Researcher: The target is the flagellar export chaperone FliS from Rickettsiales.

Target sequence: MNPLEKYKSTTAYTSSTQNQLIFIFDEILKLLYSAKKAMNEKNQESKFRILSRIIEVLYTLKMGVNQDFNQSSNQTIDIFYGATIYKLENINIKGEDPEELKPIIDAISEIRQALIKEVA

Starting nanobody, numbered sequentially: QVQLVESGGGLVQPGRSLRLSCAASGYTLSDYENAWYRQAPGKQRELVASIFSGGLILYADSVKGRFTISRDNGKNTVYLQMNSLKPEDTAVYYCNVGLNDYWGQGTQVTVSS

Backbone model:
């Protein structure tokens, strides 16, 4: 079972859920770096496929944000998911500059580190 | 120890401006996401604005175009510039080291005739 499918089947905030979320964030980071590479190479087919996959994953995560994060952070993360989806949709349609992905990469890395600290 | 101290709140008339400050100690503010939340009487605490360590900025829809979050790394301070204030903006405003769940004591903002 891939991590996103296992994540969708979990209904409660738990340490197991947070470990799944950390793994999904790792996969998003790998995809973002691959999208950046595709943009550098002007490979529009790969860019579209990769960004569309990231957008799908982010929509799924947004639906679970209240289960994944506590009240003190879930609103920030919910707005982050929505803003990132919107930005990635724009990049997917008309983005040419791979550096547009860097603020997103940095923010996802920061959220991932905070999740790691909570589990530890 | 992480400490966050908010200041700059007060009583103002609608349409006026205020600037909130959040002075941080015990950590380097620019290494972490920092946010402003607010809580009105009888309501849940809600996000106002956030700035991530890499510079990504987020706003709640209710404040977009009126509020601006910024930081001064030399002073280890985060700001919230609040323009065109409305009675609905009345709340205690809290500074937060976002995802690490550290909070300041809050500063009252009251927007009233």
């Amino acid at each position: 079972m891939n991590p996103l499918e296992k994540y969708k089947s979990t209904t409660a905030y738990t340490s197991s859920t947070q470990n799944q979320l950390i793994f999904i964030f790792d996969e998003i980071l790998k995809l973002l770096y691959s999208a950046k590479k595709a943009m550098n190479e002007k490979n529009q087919e790969s860019k579209f496929r990769i960004l569309s996959r990231i957008i799908e994953v982010l929509y799924t995560l947004k639906m679970g944000v209240n289960q994944d994060f506590n009240q003190s952070s879930n609103q920030t993360i919910d707005i982050f998911y929505g803003a990132t989806i919107y930005k990635l949709e724009n990049i997917n349609i008309k983005g040419e500059d791979p550096e547009e992905l860097k603020p997103i990469i940095d923010a996802i890395s920061e959220i991932r580190q905070a999740l790691i600290k909570e589990v530890a | 120890q992480v400490q966050l101290v908010e200041s700059g709140g007060g009583l103002v008339q609608p349409g006026r401006s205020l600037r909130l400050s959040c002075a941080a100690s015990g950590y380097t503010l620019s290494d972490y996401e920092n946010a402003w939340y607010r809580q009105a009487p009888g309501k849940q605490r809600e996000l106002v604005a956030s700035i991530f360590s890499g510079g990504l900025i987020l706003y709640a829809d209710s404040v977009k175009g009126r509020f601006t979050i910024s930081r001064d790394n030399g002073k280890n301070t985060v700001y919230l510039q609040m323009n065109s204030l409305k009675p609905e903006d009345t709340a205690v405003y809290y500074c937060n080291v976002g995802l690490n769940d550290y909070w300041g004591q809050g500063t009252q903002v009251t927007v009233s005739s």

Modeller: All structures and effects on binding here are computed predictions, not measurements.

Researcher: The first round changes the binder's L to A at position 58, in CDR2, and L to F at position 99, in CDR3. What happens?

Modeller: Predicted affinity falls sharply. In the starting design, L58 rests against the target's I79 and F80, and L99 against its I111. The variant has no reliable pose, so its contacts are unknown. Disturbing two hydrophobic contacts at once may be too much for this design.

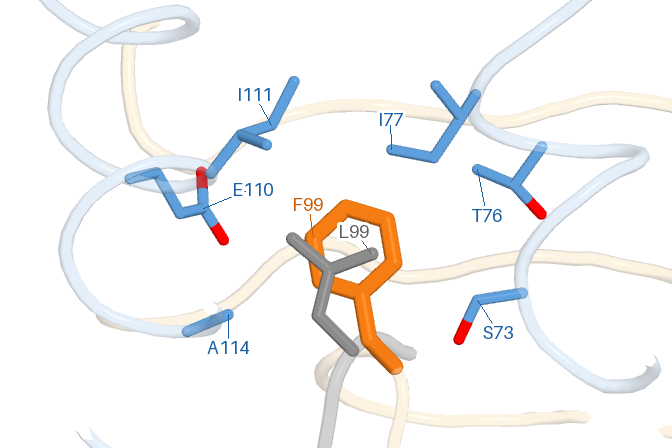
L to F at binder position 99 near target T76, E110, I111 and A114, with the old side chain gray, the new one orange and target residues blue. In every panel, a dashed line is a polar contact in that particular model; the text counts only contacts that most of the models share.

Researcher: Back on the starting design, what about Y to F at position 32, in CDR1, with L to Q at position 99?

Modeller: There is a large fall in predicted affinity, and no dependable pose. Y32 only grazes the target's E110. I suspect the glutamine more, since it puts a polar amide where leucine meets the target's hydrophobic I111.

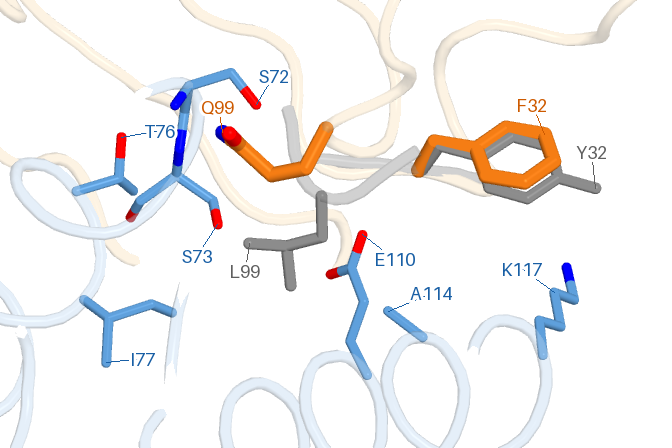
L to Q at position 99 and Y to F at position 32, overlaid on the earlier pose near target T76, E110 and A114.

Researcher: And Y to H at position 32, with L to Y at position 56, in CDR2?

Modeller: Predicted affinity rises greatly, making this the running best. H32 skims the target's E110, as tyrosine does. But where L56 packs only against the target's F80, Y56 also reaches K87, P103 and A107, and hydrogen-bonds to both the side chain and backbone of T84. A broad ring with a polar tip suits that mixed surface, so Y56 is the likelier cause, though neither mutation appears alone.

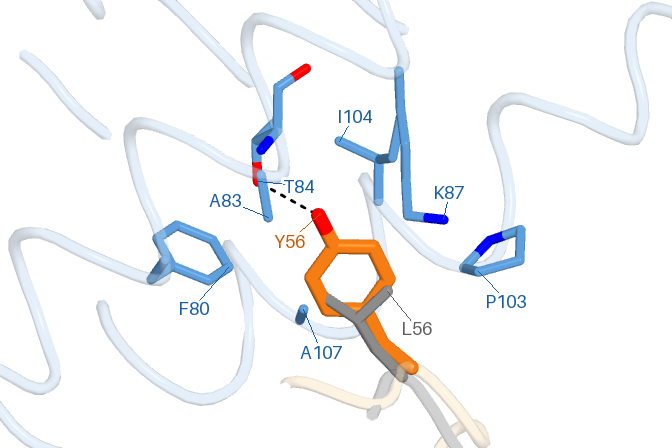
L to Y at position 56, with target F80, T84, K87, P103 and A107.

Researcher: Carrying H32 and Y56 forward, what comes of S to G at position 30, in CDR1, and Y to F at position 56?

Modeller: A steep fall in predicted affinity. Neither residue at position 30 holds a lasting contact with the target. F56 keeps the ring's packing and adds the target's A83 and T84, while the binder's W103 picks up the target's S72. However, the hydrogen bonds to T84 disappear. That suggests the hydroxyl matters, although glycine could also loosen CDR1.

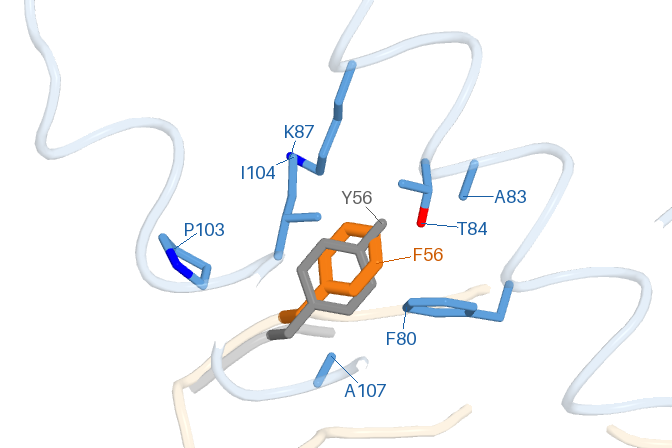
Y to F at position 56, with target F80, A83, T84 and K87.

Researcher: How does H to N at position 32 fare with Y to D at position 56?

Modeller: Predicted affinity falls far below the running best, and no convincing pose emerges. H32 has little contact to lose. Aspartate is short and charged, and probably cannot replace tyrosine's coverage of the target's F80, P103 and A107, even with K87 nearby.

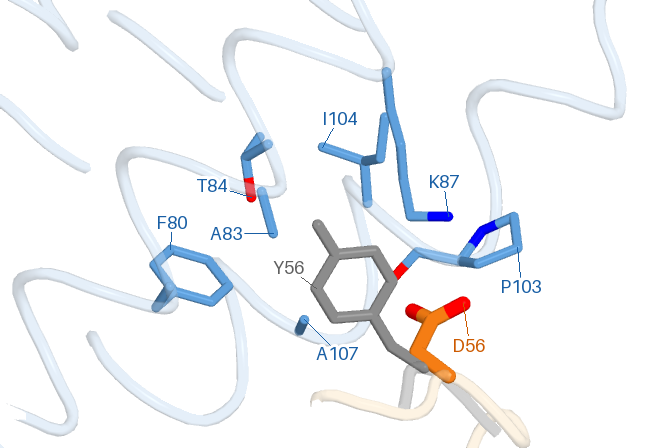
Y to D at position 56, overlaid on the earlier pose near target F80, T84 and K87.

Researcher: What about Y to D at position 59, in CDR2, and L to M at position 99?

Modeller: The pair brings a large fall in predicted affinity. Position 59 brushes the target's I79 either way. M99 keeps leucine's contacts with the target's I111 and A114 and adds E110, so the contacts don't explain the loss. Y59 might help support the nanobody's own fold.

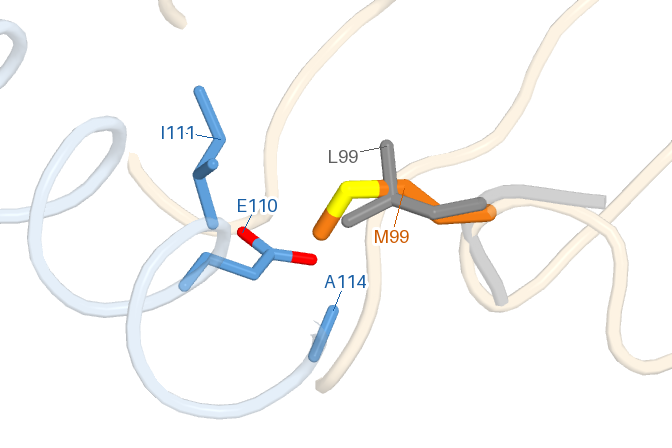
L to M at position 99, with target E110, I111 and A114.

Researcher: Suppose S to G at position 30 comes with Y to L at position 56.

Modeller: Predicted affinity falls heavily, and the pose becomes uncertain. S30 has no stable target contact, while restoring leucine gives up the ring and hydroxyl that engage the target around T84. Still, the starting design has a pose with L56, so G30 or H32 may contribute.

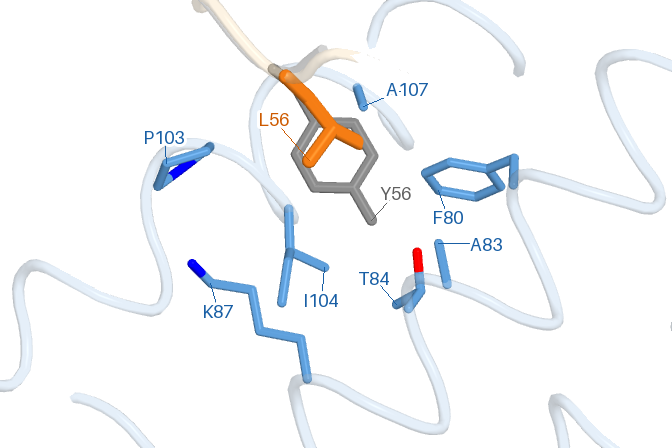
Y to L at position 56, with target F80, T84, K87 and P103.

Researcher: And F to P at position 52, in CDR2, with L to F at position 99?

Modeller: Here predicted affinity falls a long way, leaving no trustworthy pose. The binder's F52 normally lies against the target's F80, A107, E110 and I111, bridging two helical stretches. Proline removes that ring and constrains the backbone, which could mask whatever F99 does beside the target's I111 and A114.

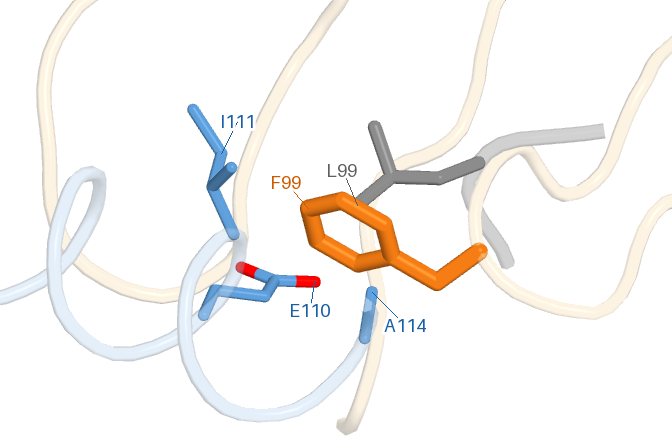
L to F at position 99, overlaid on the earlier pose near target E110, I111 and A114.

Researcher: What follows from Y to N at position 56 and Y to L at position 59?

Modeller: A sharp fall in predicted affinity, with the pose unresolved. Asparagine can form hydrogen bonds, but is probably too short to reach the target's T84 while covering F80 and P103. Y59 has only a glancing contact with the target's I79, though replacing it may carry its own cost.

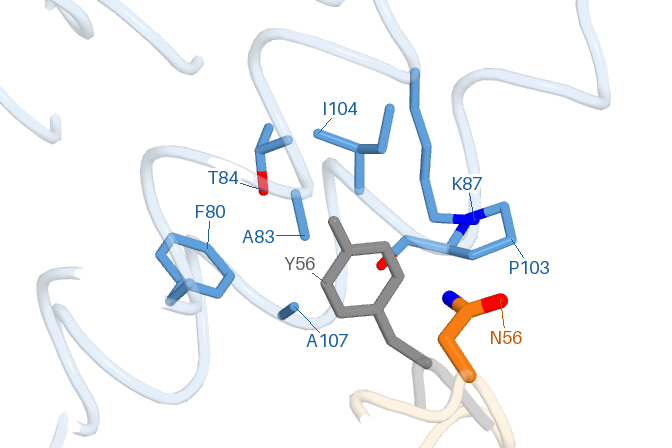
Y to N at position 56, overlaid on the earlier pose near target F80, T84 and P103.

Researcher: How about E to Y at position 33, in CDR1, and L to A at position 58?

Modeller: Predicted affinity rises, and this becomes the running best. Position 33 keeps its backbone hydrogen bond to the target's E110 while shedding a negative charge near that glutamate. A58 gives up leucine's packing on the target's I79 and F80, just brushing I79 and A83. Meanwhile, the binder's Y56 gains a hydrogen bond to the target's F80 backbone and packs against I104, and the binder's I57 backbone bonds to the target's K87.

Researcher: Why would A58 fare differently than in the first round?

Modeller: Its companions differ. With Y56 present, a smaller neighbour may let CDR2 settle closer. Reduced repulsion at position 33 could also account for the gain, and the two can't be separated.

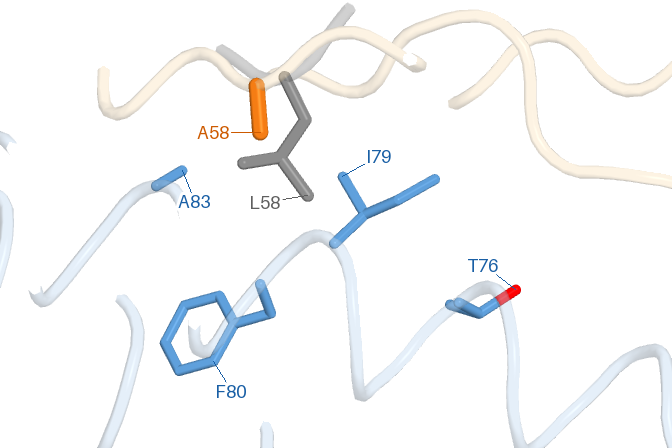
L to A at position 58, with target T76, I79, F80 and A83.

Researcher: With Y33 and A58 kept too, what about F to I at position 52 and Y to W at position 56?

Modeller: Predicted affinity falls markedly, and the variant can't be placed reliably. Both original rings press on the target's F80 and A107. Branched isoleucine and bulkier tryptophan remain hydrophobic, so the trouble may be shape, or the missing tyrosine hydroxyl.

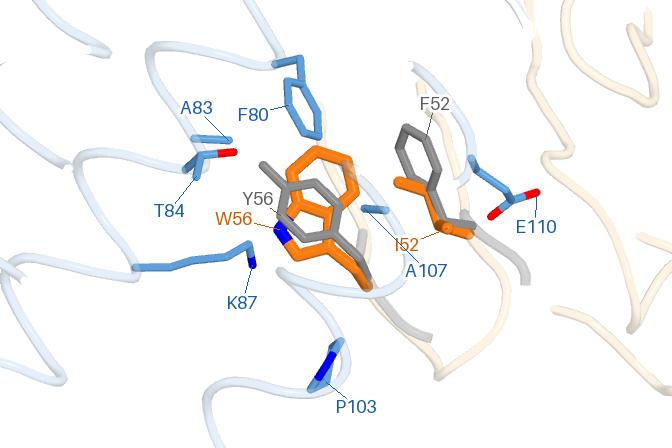
Y to W at position 56 and F to I at position 52, overlaid on the earlier pose near target F80, T84 and A107.

Researcher: And Y to S at position 33, with Y to F at position 59?

Modeller: The fall in predicted affinity is large. S33 retains the backbone bond to the target's E110, and F59 still grazes its I79. Elsewhere, the binder's Y37, R45 and L47 gain contacts with the target's Q75, but the binder loses the bond from I57 to the target's K87 and a salt bridge from D101 to the target's K117. It seems to shift, so local contacts alone miss the cost.

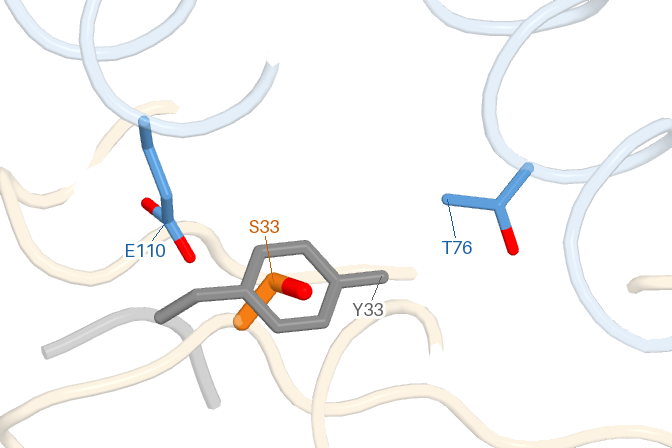
Y to S at position 33, with target T76 and E110.

Researcher: What does Y to R at position 56 do alongside L to K at position 99?

Modeller: Predicted affinity falls steeply, without a credible pose. Arginine would bring positive charge near the target's K87 and forfeit tyrosine's ring. Lysine might pair with the target's E110, but is a poor match for I111 and A114, which leucine also covers.

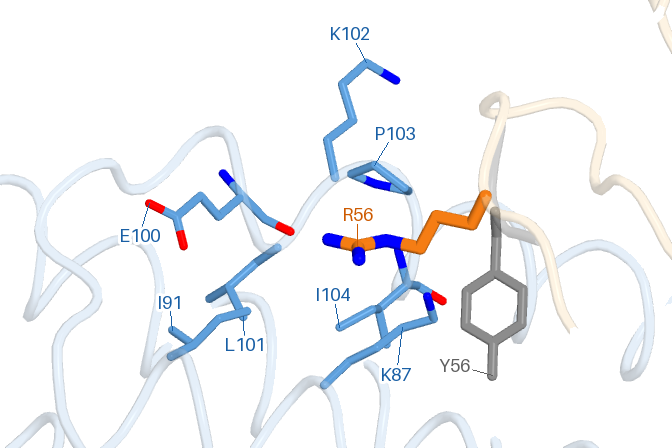
Y to R at position 56, overlaid on the earlier pose near target K87, P103 and I104.

Researcher: What about Y to F at position 33 and Y to W at position 56?

Modeller: That gives a large fall in predicted affinity. F33 keeps its backbone bond to the target's E110 and adds packing on T76. W56 packs broadly and bonds to the target's T84 side chain, but loses the bonds to the F80 and T84 backbones. The binder's R45 and N100 gain hydrogen bonds, while its I57 loses the target's K87 and its L99 loses A114. Tyrosine's precise fit may matter more than extra surface, though F33 could share the blame.

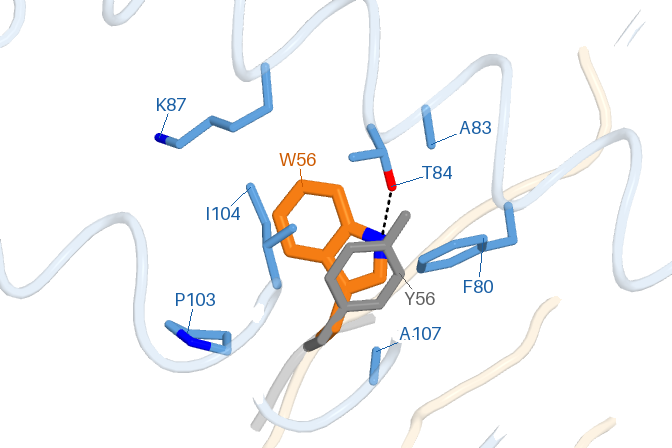
Y to W at position 56, with target F80, A83, T84 and K87.

Researcher: How does G to L at position 54, in CDR2, fare with L to S at position 99?

Modeller: Predicted affinity falls substantially, and no firm pose remains. G54 sits lightly against the target's P103 and D106, where leucine may crowd the turn. Serine, being small and polar, would probably surrender L99's packing on the target's E110, I111 and A114.

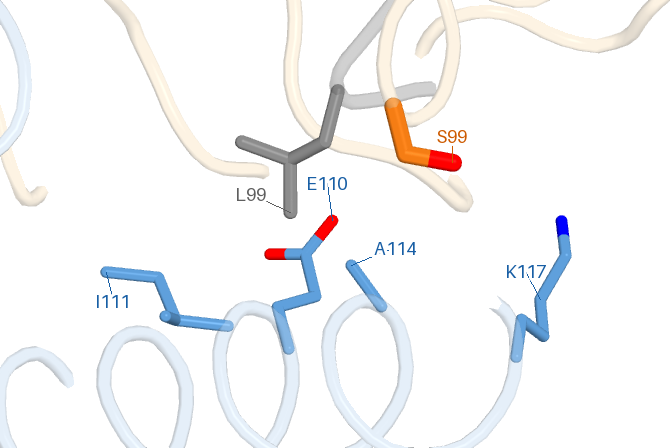
L to S at position 99, overlaid on the earlier pose near target E110, I111 and A114.

Researcher: And G to D at position 54, with Y to T at position 59?

Modeller: Predicted affinity falls well below the running best, with no settled pose. Aspartate would put a negative charge near the target's D106 and restrict a turn that may need glycine. T59 also removes a ring, albeit one scarcely in contact with the target's I79.

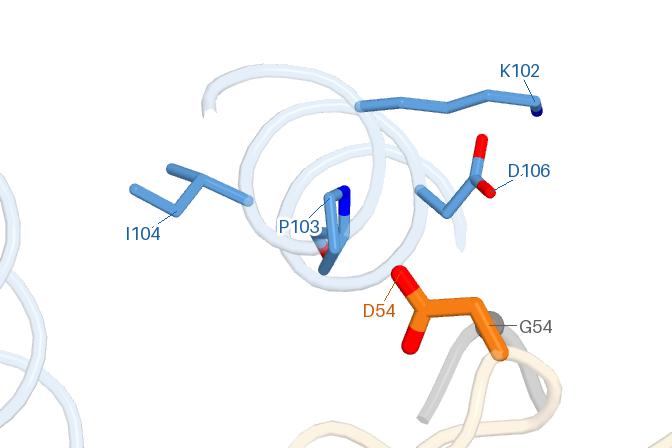
G to D at position 54, overlaid on the earlier pose near target P103 and D106.

Researcher: What comes of H to S at position 32 and L to F at position 99?

Modeller: A rise in predicted affinity makes this the running best. S32 skims the target's E110 like histidine, and F99 meets the target's E110, I111 and A114 like leucine. The contact partners don't explain the gain, but the larger ring may cover that patch more fully. F99 accompanies falls in the first and eighth rounds, so its effect probably depends on the surrounding residues, and S32 may contribute.

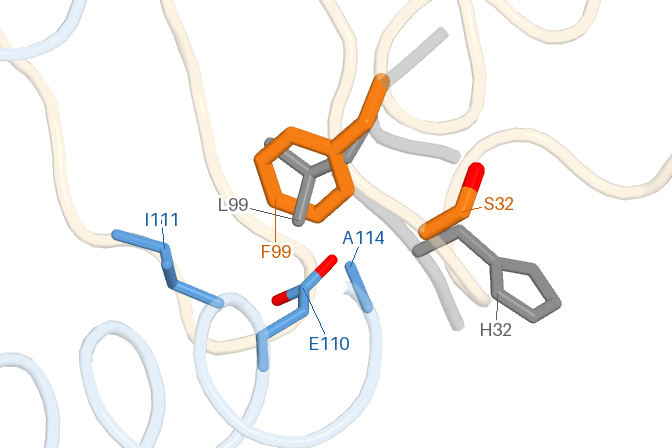
L to F at position 99 and H to S at position 32, with target E110, I111 and A114.

Researcher: Which design is best overall?

Modeller: That one, carrying S32, Y33, Y56, A58 and F99. Its interface is confidently modelled, and its predicted affinity is far above the start's.

Final sequence: QVQLVESGGGLVQPGRSLRLSCAASGYTLSDSYNAWYRQAPGKQRELVASIFSGGYIAYADSVKGRFTISRDNGKNTVYLQMNSLKPEDTAVYYCNVGFNDYWGQGTQVTVSS

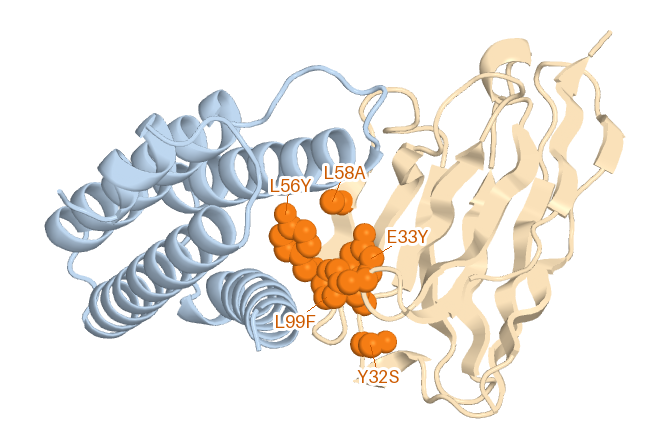
The whole final complex, with the target pale blue, the binder pale orange and side chains that differ from the start as orange spheres.

Researcher: So what does this target want from a binder?

Modeller: The predictions favor aromatic side chains across its helical face. Binder F52 spans the target's F80, A107, E110 and I111. Position 56 suits tyrosine, which packs among the target's F80, K87, P103, I104 and A107 while hydrogen-bonding to T84 and the F80 backbone. Position 99 suits a hydrophobic residue against the target's I111 and A114, with phenylalanine in the best combination.

Around these, binder S53 and the Y33 backbone bond to the target's E110, and the I57 backbone to its K87. The framework contributes too, with Y37, Q44 and L47 holding the target's N70, Q75, T76 and I79. Alanine at binder position 58 works alongside Y33 and Y56.

The predictions disfavor replacing the binder's F52, G54, Y56 or Y59, or putting glutamine, lysine or serine at position 99. Every mutation comes paired with another, so these preferences are inferences, and they may change with the surrounding residues.